Shaping a minibinder for an RNA 2',3'-cyclic phosphodiesterase

The target is an RNA 2',3'-cyclic phosphodiesterase from Candidatus Thermoplasmatota, or possibly one domain of it. Its site spans several strands and neighbouring loops, mixing aromatic side chains with many arginines.

Target sequence: MVRLFFALECPGLETEGLPRTYISEKARNYHVTIAFLGERPNSEFEVQRVADVCIGRLPLELEYQKLGAFQKPSNARVLWMGVKSSGIQDLASRVRLVSKSEDRPFLAHVTIARFRKQTNLEDLISKHVDTQFGKGSVSNLILFKSELMRLGAIHTPLYSVDGKGKVEHLI

Starting binder, 81 residues: MDLSDFNKKEKEFFEEAISKLSDKDKKELFELFEDEEFKKNFRIIFMLYFDHGPVYLTKKEQKFIDKLMDGWDKALDEEDQ

A model of the two together, with the target as the first chain:
């Protein structure tokens, strides 16, 4: 059993406008989670079953704008950034349906930082209501393995799928 | 509490975090885990919370995610300085 999720990478993401104290010290792959699969017995099967969904739905143009907090700005453990893209909801809905992922609403975002203690982010978020954090074109849907470690999760890219439905093994 | 459905890393996390909960909260969480659907969903949202940031949580999920994270931080502080 392998813990899996589908995500997009975040080309053109700019974080220089943020205080360094809010950015994770550990290097993390910035990503937009499309579908969380939980534990599955076969990662190759999971990527092959969604490959056709990607045809004509990639590449996507991503714009990174607005900051958010989870669970709420006054008392948060997660700083996230909103993602605007005209096709991302359609991609997510189709991937989630075909992969039989969890049925929770999709919010296009990228996690920027996590905090061990609940933190008040209200001032930071209000400061950036109109800030643009870059933009880019993403061409691949990535299947990641996720492993929970003592100090957080480690994500390993396993496969990619492009806008022609071509699957590549990344190892 | 029966954690047999959890993998080794999940067990380590939950056991350490749960050890810091009040007796009242432990009892409530264990009663919720008797519902296999809640238990399955809670494992998934636990990973989503760690890996992916904002997810839509029920009131009870939110409560226990926050409490387990507080317990985990306490366990780390006591063991790792």
């Amino acid at each position: 059993m392998v813990r899996l999720f589908f995500a997009l990478e975040c080309p053109g993401l700019e974080t220089e406008g943020l205080p360094r104290t809010y950015i994770s010290e550990k290097a993390r792959n910035y990503h937009v989670t499309i579908a969380f699969l939980g534990e599955r017995p076969n990662s190759e099967f999971e990527v092959q079953r969604v490959a056709d969904v990607c045809i004509g739905r990639l590449p996507l143009e991503l714009e990174y704008q607005k900051l958010g907090a989870f669970q709420k700005p006054s008392n948060a453990r997660v700083l996230w950034m909103g993602v605007k893209s005209s096709g991302i909801q359609d991609l997510a809905s189709r991937v989630r349906l075909v992969s039989k992922s969890e049925d929770r609403p999709f919010l296009a975002h990228v996690t920027i930082a996590r905090f061990r203690k609940q933190t008040n982010l209200e001032d930071l978020i209000s400061k950036h209501v109109d800030t643009q954090f870059g933009k880019g074109s993403v061409s691949n849907l990535i299947l990641f393995k996720s492993e929970l470690m003592r100090l957080g999760a480690i994500h390993t890219p396993l496969y990619s799928v492009d806008g022609k439905g071509k699957v590549e093994h990344l190892i | 509490m029966d954690l047999s459905d959890f993998n080794k890393k999940e067990k380590e996390f939950f056991e350490e975090a749960i050890s810091k909960l009040s007796d009242k909260d432990k009892k409530e969480l264990f009663e919720l885990f008797e519902d296999e659907e809640f238990k399955k969903n809670f494992r998934i949202i636990f990973m989503l919370y760690f890996d992916h940031g904002p997810v839509y949580l029920t009131k009870k999920e939110q409560k226990f995610i926050d409490k387990l994270m507080d317990g985990w931080d306490k366990a780390l502080d006591e063991e790792d300085q």

All structures and effects here are model predictions, untested by experiment. Each candidate is built on, and compared with, the best design so far, called the template. Swapped residues are always the binder's, and the partners they touch are the target's.

We begin with p.Met47Asn, in helix 3, where the methionine packs against target Arg3 and Phe36. Swap in asparagine and the binder is predicted to bind much like the template, which stays. Asn47 keeps both partners and hydrogen-bonds to Arg3, perhaps offsetting the smaller nonpolar surface.

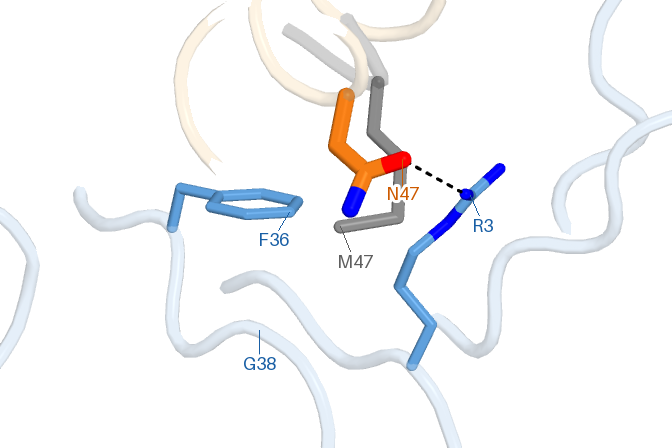
Binder p.Met47Asn beside Arg3 and Phe36, with the old side chain gray, the new one orange and target residues blue. Only one of the repeated predictions is pictured each time, with dashes for its possible hydrogen bonds; only those that persist from model to model count as bonds in the text.

Next comes p.Lys9Arg/p.Leu48Phe/p.Asp51Glu/p.Asp80Gly. Lys9 grazes target Leu148 and Met149, Leu48 rests on Phe36, Asp51 hydrogen-bonds to Ser146, and Asp80 has no steady partner. Once these swaps are made, the modelled grip is about as tight as before, and the template stands. Arg9 bonds to the Leu148 backbone, Phe48 stays on Phe36, and Glu51 adds a salt bridge to Arg3. Extra contacts need not improve a design.

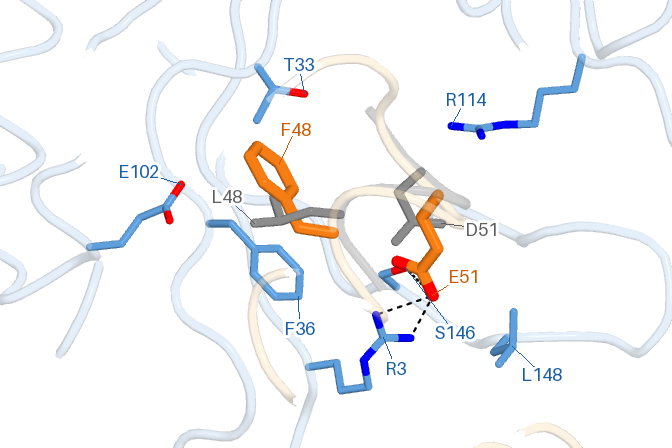
p.Asp51Glu and p.Leu48Phe near target Arg3, Phe36 and Ser146.

In helix 4, p.Asp73Glu lengthens an acid that forms salt bridges with target Arg77 and Arg116. The glutamate form is predicted to grip more tightly and becomes the template. Glu73 keeps the Arg77 bridge, gives up the one to Arg116, and packs along Arg116 and Lys117. Its extra methylene probably fits this basic patch better while preserving the complementary charge.

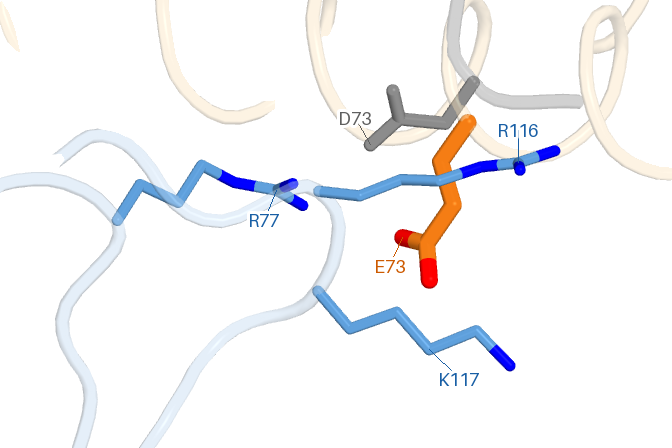
p.Asp73Glu among target Arg77, Arg116 and Lys117.

Now take p.Asp51Met/p.Gln62Glu/p.Trp72Arg. Asp51 hydrogen-bonds to target Ser146 and His155, Gln62 lies on Phe70, and Trp72 on Arg150. Introduced together, the swaps compromise predicted affinity and are dropped. Met51 packs broadly but loses those hydrogen bonds, Glu62 only brushes Gln71, and Arg72 bonds to the backbone of Arg150 while bringing like charges together. Lost polar pairing and repulsion are both plausible costs.

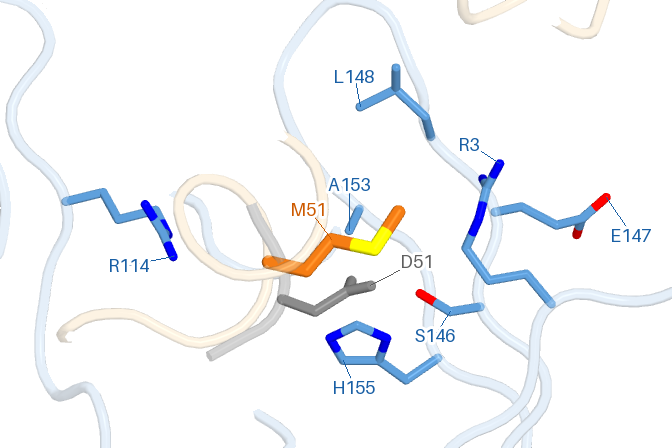
p.Asp51Met near target Arg3, Ser146 and His155.

The candidate p.Leu48Ile/p.Tyr49Phe/p.Asp51Gly/p.Val55Ala alters helix 3 and the following loop. Leu48 touches target Phe36 and Arg104, Tyr49 touches Phe70 and Val78, Asp51 bonds to Ser146 and His155, and Val55 meets Trp80 and His109. Computed binding after these swaps is weaker, so the template remains. Ile48 loses Arg104, Phe49 and Gly51 make only backbone bonds, and Ala55 hardly reaches Phe70. The interface is probably left underfilled.

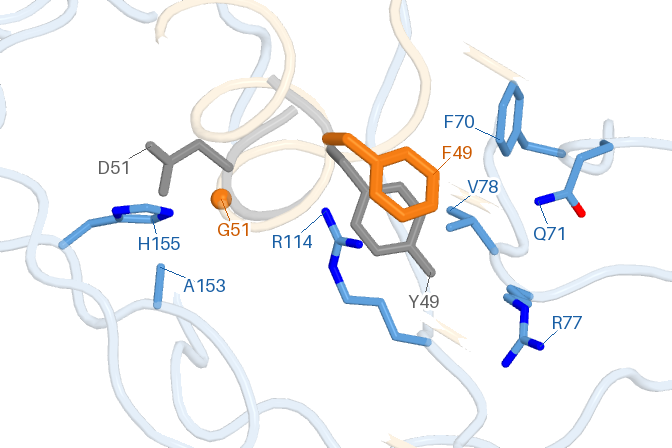
p.Asp51Gly and p.Tyr49Phe with target Phe70, Val78, Arg114 and His155.

With p.Ile44Gln, a helix 3 residue lying against target Phe36 and Glu102 turns polar. Our model suggests that this greatly hinders recognition, and it is discarded. Gln44 keeps only Phe36, while binder Met47 loses that ring and binder Asp51 loses its bond to His155. Because the swap comes alone, it is good evidence that this spot prefers a hydrophobic side chain.

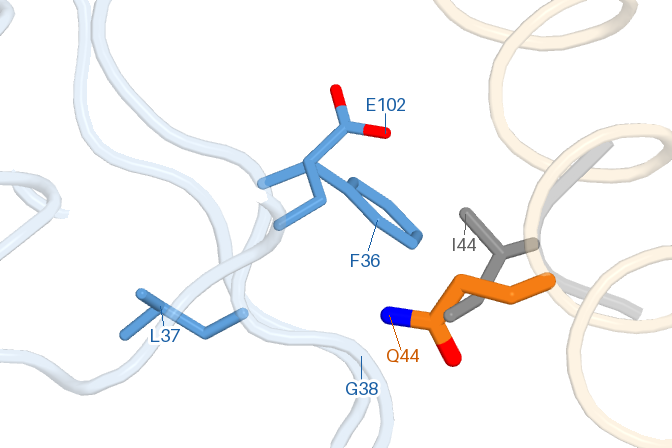
p.Ile44Gln beside target Phe36 and Glu102.

Consider p.Leu48Phe/p.Tyr49Arg/p.Glu79Tyr. Leu48 covers target Phe36 and Arg104, Tyr49 packs on Phe70 and Val78, and Glu79 pairs with Arg150. Swap in all three and we get a far weaker binder by prediction, so the template holds. The binder shifts on the target, Arg49 lands beside the like-charged Arg114, and Tyr79 trades the salt bridge for packing on Met149 and Arg150. Phe48 appeared earlier in a neutral candidate, so suspicion falls more on the charge changes.

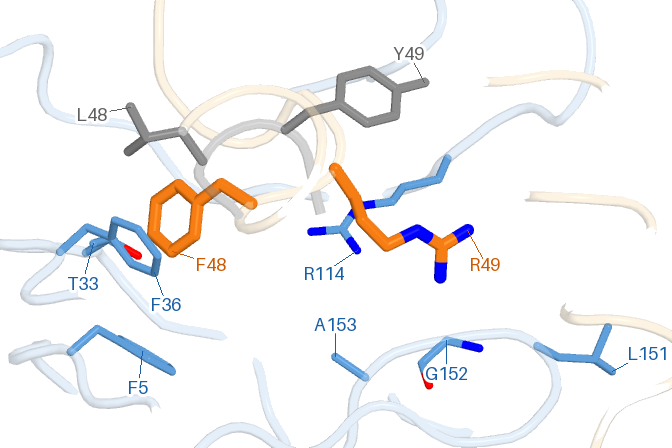
p.Tyr49Arg and p.Leu48Phe near target Phe36 and Arg114.

In p.His52Ile/p.Pro54Tyr/p.Gln62Glu, the outgoing His52 packs on target Phe5, Thr33 and Phe36, hydrogen-bonding to Thr33 and, through backbone bonds, to His109 and Thr111. Pro54 touches Phe70 and Val78, and Gln62 touches Phe70. Once the swaps are made, the binder is expected to grip more tightly, making this the template. Ile52 keeps the packing without the hydrogen bonds, Tyr54 lies on Arg104 and bonds to the Pro105 backbone, and Glu62 stays on Phe70. A nonpolar residue may suit the phenylalanine pocket, and tyrosine rings sit well against arginine, but the credit cannot be divided.

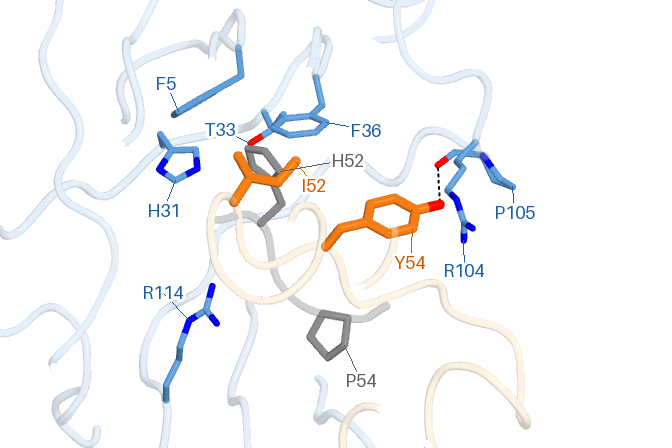
p.His52Ile and p.Pro54Tyr with target Phe5, Thr33, Phe36, Arg104 and Pro105.

We turn to p.Lys9Leu/p.Glu10Val/p.Ile45Phe/p.Glu73Arg. Lys9 touches target Met149, Ile45 grazes Arg104, and Glu10 and Glu73 pair with Arg3 and Arg77 respectively. This form grips far less tightly in the model and is set aside. Leu9 adds Leu148 and Phe45 still only grazes Arg104, but both salt bridges vanish. Arg73 also puts positive charge against Arg116 and Lys117, probably a poor match.

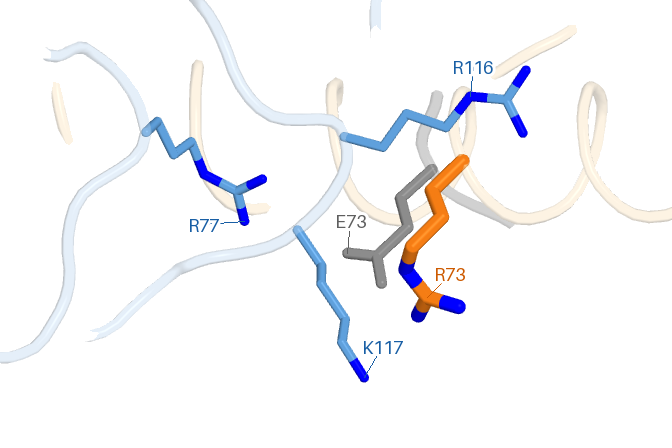
p.Glu73Arg among target Arg77, Arg116 and Lys117.

The set p.Leu48Lys/p.Glu61Asp/p.Asp66Ile replaces a leucine on target Phe36 and Arg104, a glutamate paired with Arg104, and an aspartate bonded to Gln71, Arg77 and Gln118. Introduced into the binder, it severely compromises predicted affinity and is not kept. The model cannot place this candidate reliably, so its contacts are unknown. Lysine near Arg104 and the loss of an acid by Arg77 are possible causes.

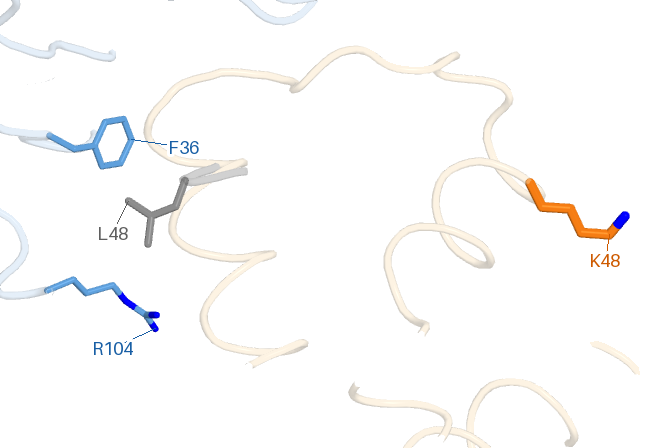
p.Leu48Lys laid onto the earlier pose, beside target Phe36 and Arg104.

Within helix 3, we examine p.Arg43Asp/p.Tyr49Phe/p.Phe50Asp/p.Asp51Gly. Arg43 pairs with target Glu39 but lies near Arg3, Tyr49 covers Phe70 and Val78, Phe50 skims Leu148, and Asp51 engages Arg3 and Ser146. Predicted binding afterwards is much weaker, leaving the template unchanged. The binder repositions: Asp43 pairs with Arg3, Phe49 moves to Leu148, Asp50 bonds to His31 and Thr33, and Gly51 makes just a backbone bond. These contacts apparently cannot replace the original anchors.

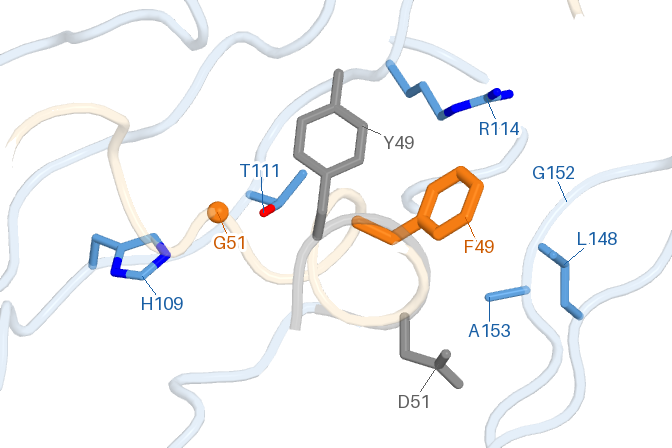
p.Asp51Gly and p.Tyr49Phe near target Thr111 and Leu148, with the old binder laid onto the new pose.

For p.Ile44Glu/p.Tyr49Glu/p.Asp66Leu, recall that Ile44 touches target Glu102, Tyr49 touches Phe70 and Val78, and Asp66 bonds to Gln71, Arg77 and Gln118. Our model suggests that the trio strongly hinders recognition, so it is dropped. In a shifted pose, Glu44 pairs with Arg104 but approaches the like-charged Glu102, Glu49 pairs with Arg114, and Leu66 packs on Phe70 and Gln71. Even on an arginine-rich surface, new salt bridges seem poor payment for displaced packing.

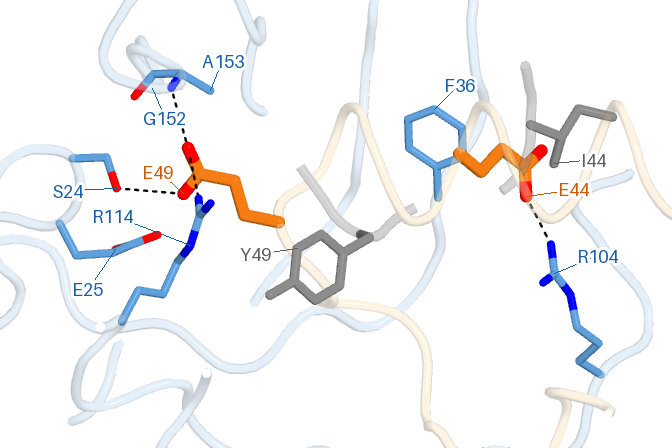
p.Tyr49Glu and p.Ile44Glu near target Phe36, Arg104 and Arg114.

Another candidate is p.Lys9Glu/p.Leu57Val/p.Glu61Ala/p.Leu76Arg. Lys9 rests on target Met149, Leu57 on Phe70 and Leu76 on Arg116, while Glu61 pairs with Arg104. Swap these in and the binder ends up far weaker by prediction, so the template stays. No trustworthy arrangement emerges. We can only suspect the missing Arg104 salt bridge or the arginine introduced beside Arg116.

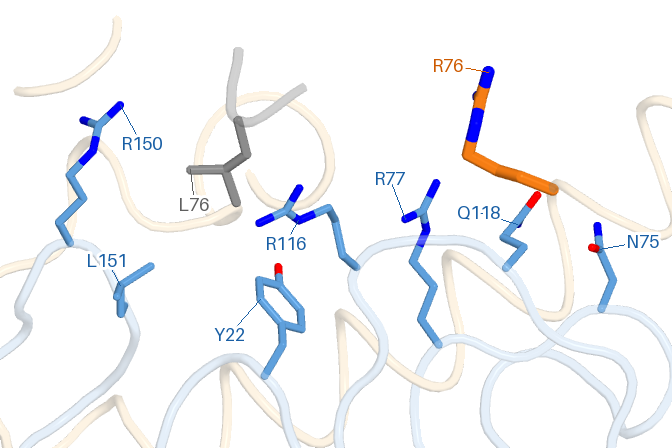
p.Leu76Arg laid onto the earlier pose, near target Arg116, Arg150 and Leu151.

Along helix 4, p.Glu61Asp/p.Glu62Trp/p.Glu79Ala changes glutamates that meet target Arg104, Phe70 and Arg150 respectively. Once it is made, the modelled grip is far looser, and the swaps are rejected. Asp61 keeps its salt bridge, but Ala79 cannot. Trp62 packs on Phe70 and Gln71, while binder Tyr49, Leu57 and Ile65 all lose Phe70, suggesting that the large ring crowds them out.

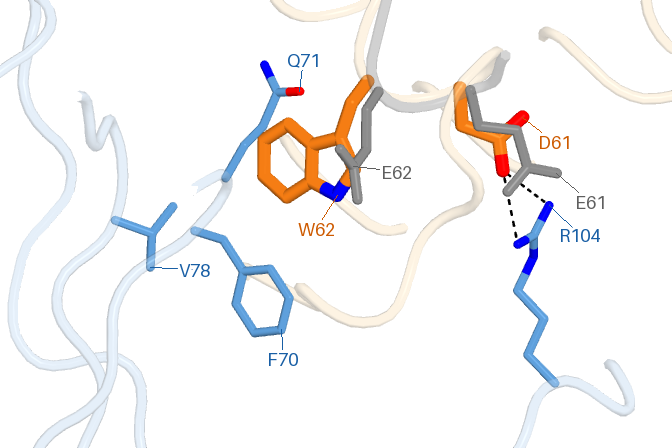
p.Glu62Trp and p.Glu61Asp with target Phe70, Gln71 and Arg104.

The swap p.Leu76Phe enlarges a helix 4 residue resting on target Arg116. The phenylalanine form is predicted to grip far less tightly, so leucine stays. Phe76 keeps Arg116 and adds Leu151, so the contacts do not explain the drop. The rigid ring may simply fit badly.

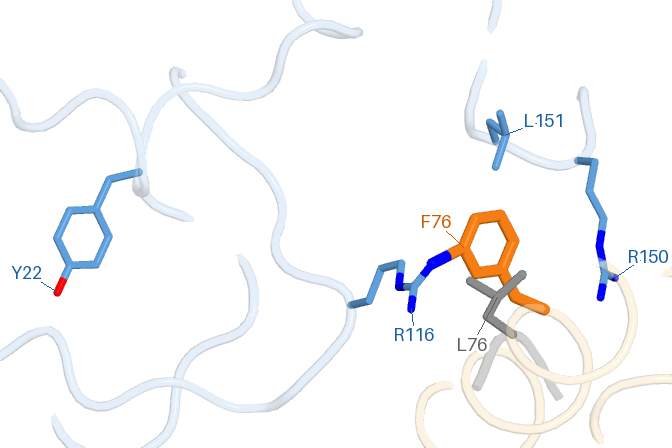
p.Leu76Phe near target Arg116, Arg150 and Leu151.

Now consider p.Phe13Ile/p.Ile44Phe/p.Phe50Met/p.Val55Ile. Phe13 has no steady partner, Ile44 touches target Glu102, Phe50 skims Arg114, Leu148 and Ala153, and Val55 packs on Phe70, Val78 and Trp80. Introduced together, these swaps improve predicted affinity and give a new template. Ile13 and Met50 both pack on Leu148, Met50 makes a backbone bond with Arg114, Phe44 adds Phe36, and Ile55 adds His109. All remain hydrophobic, so better shape matching is the likely reason, though no swap is isolated.

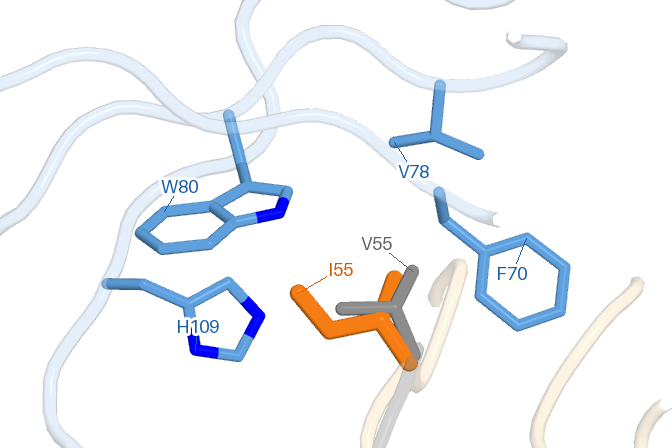
p.Val55Ile against target Phe70, Val78, Trp80 and His109.

This candidate is the best overall. It carries p.Phe13Ile/p.Ile44Phe/p.Phe50Met/p.His52Ile/p.Pro54Tyr/p.Val55Ile/p.Gln62Glu/p.Asp73Glu, has a confidently modelled interface, and is predicted to bind far better than the starting design.

Final binder: MDLSDFNKKEKEIFEEAISKLSDKDKKELFELFEDEEFKKNFRFIFMLYMDIGYIYLTKKEEKFIDKLMDGWEKALDEEDQ

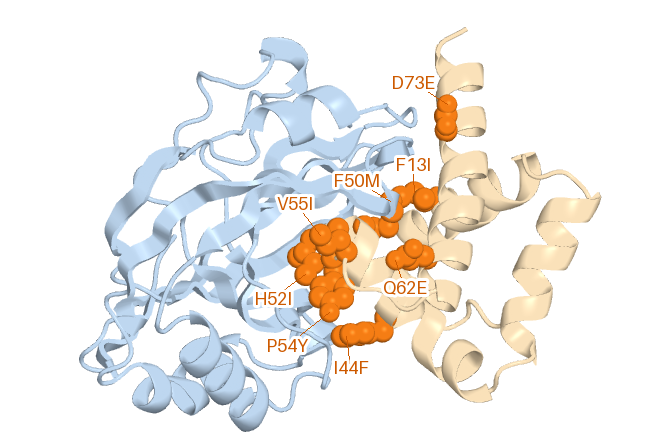
The final complex, target pale blue and binder pale orange, with side chains that differ from the start as orange spheres.

The predictions favor a well-fitted hydrophobic centre. Binder Phe44, Leu48 and Ile52 cover target Phe36, binder Tyr49, Ile55 and Leu57 gather on target Phe70, and binder Ile13 and Met50 meet target Leu148. Binder Tyr54 adds a ring against target Arg104, while position 47 tolerates asparagine.

Among these contacts and around them, the predictions favor acids facing arginines: binder Glu10 and Asp51 for target Arg3, Glu61 for Arg104, Glu73 for Arg77, and Glu79 for Arg150. Glutamate's advantage over aspartate at 73 is the one gain traced to a single swap.

The clearest things to avoid in the binder are glutamine at 44 and phenylalanine at 76, each predicted to be very costly alone. Evidence from combined swaps also argues against replacing Tyr49, removing the acid at 51 or 66, adding bulk at 62, and placing positive charge beside the target's arginines.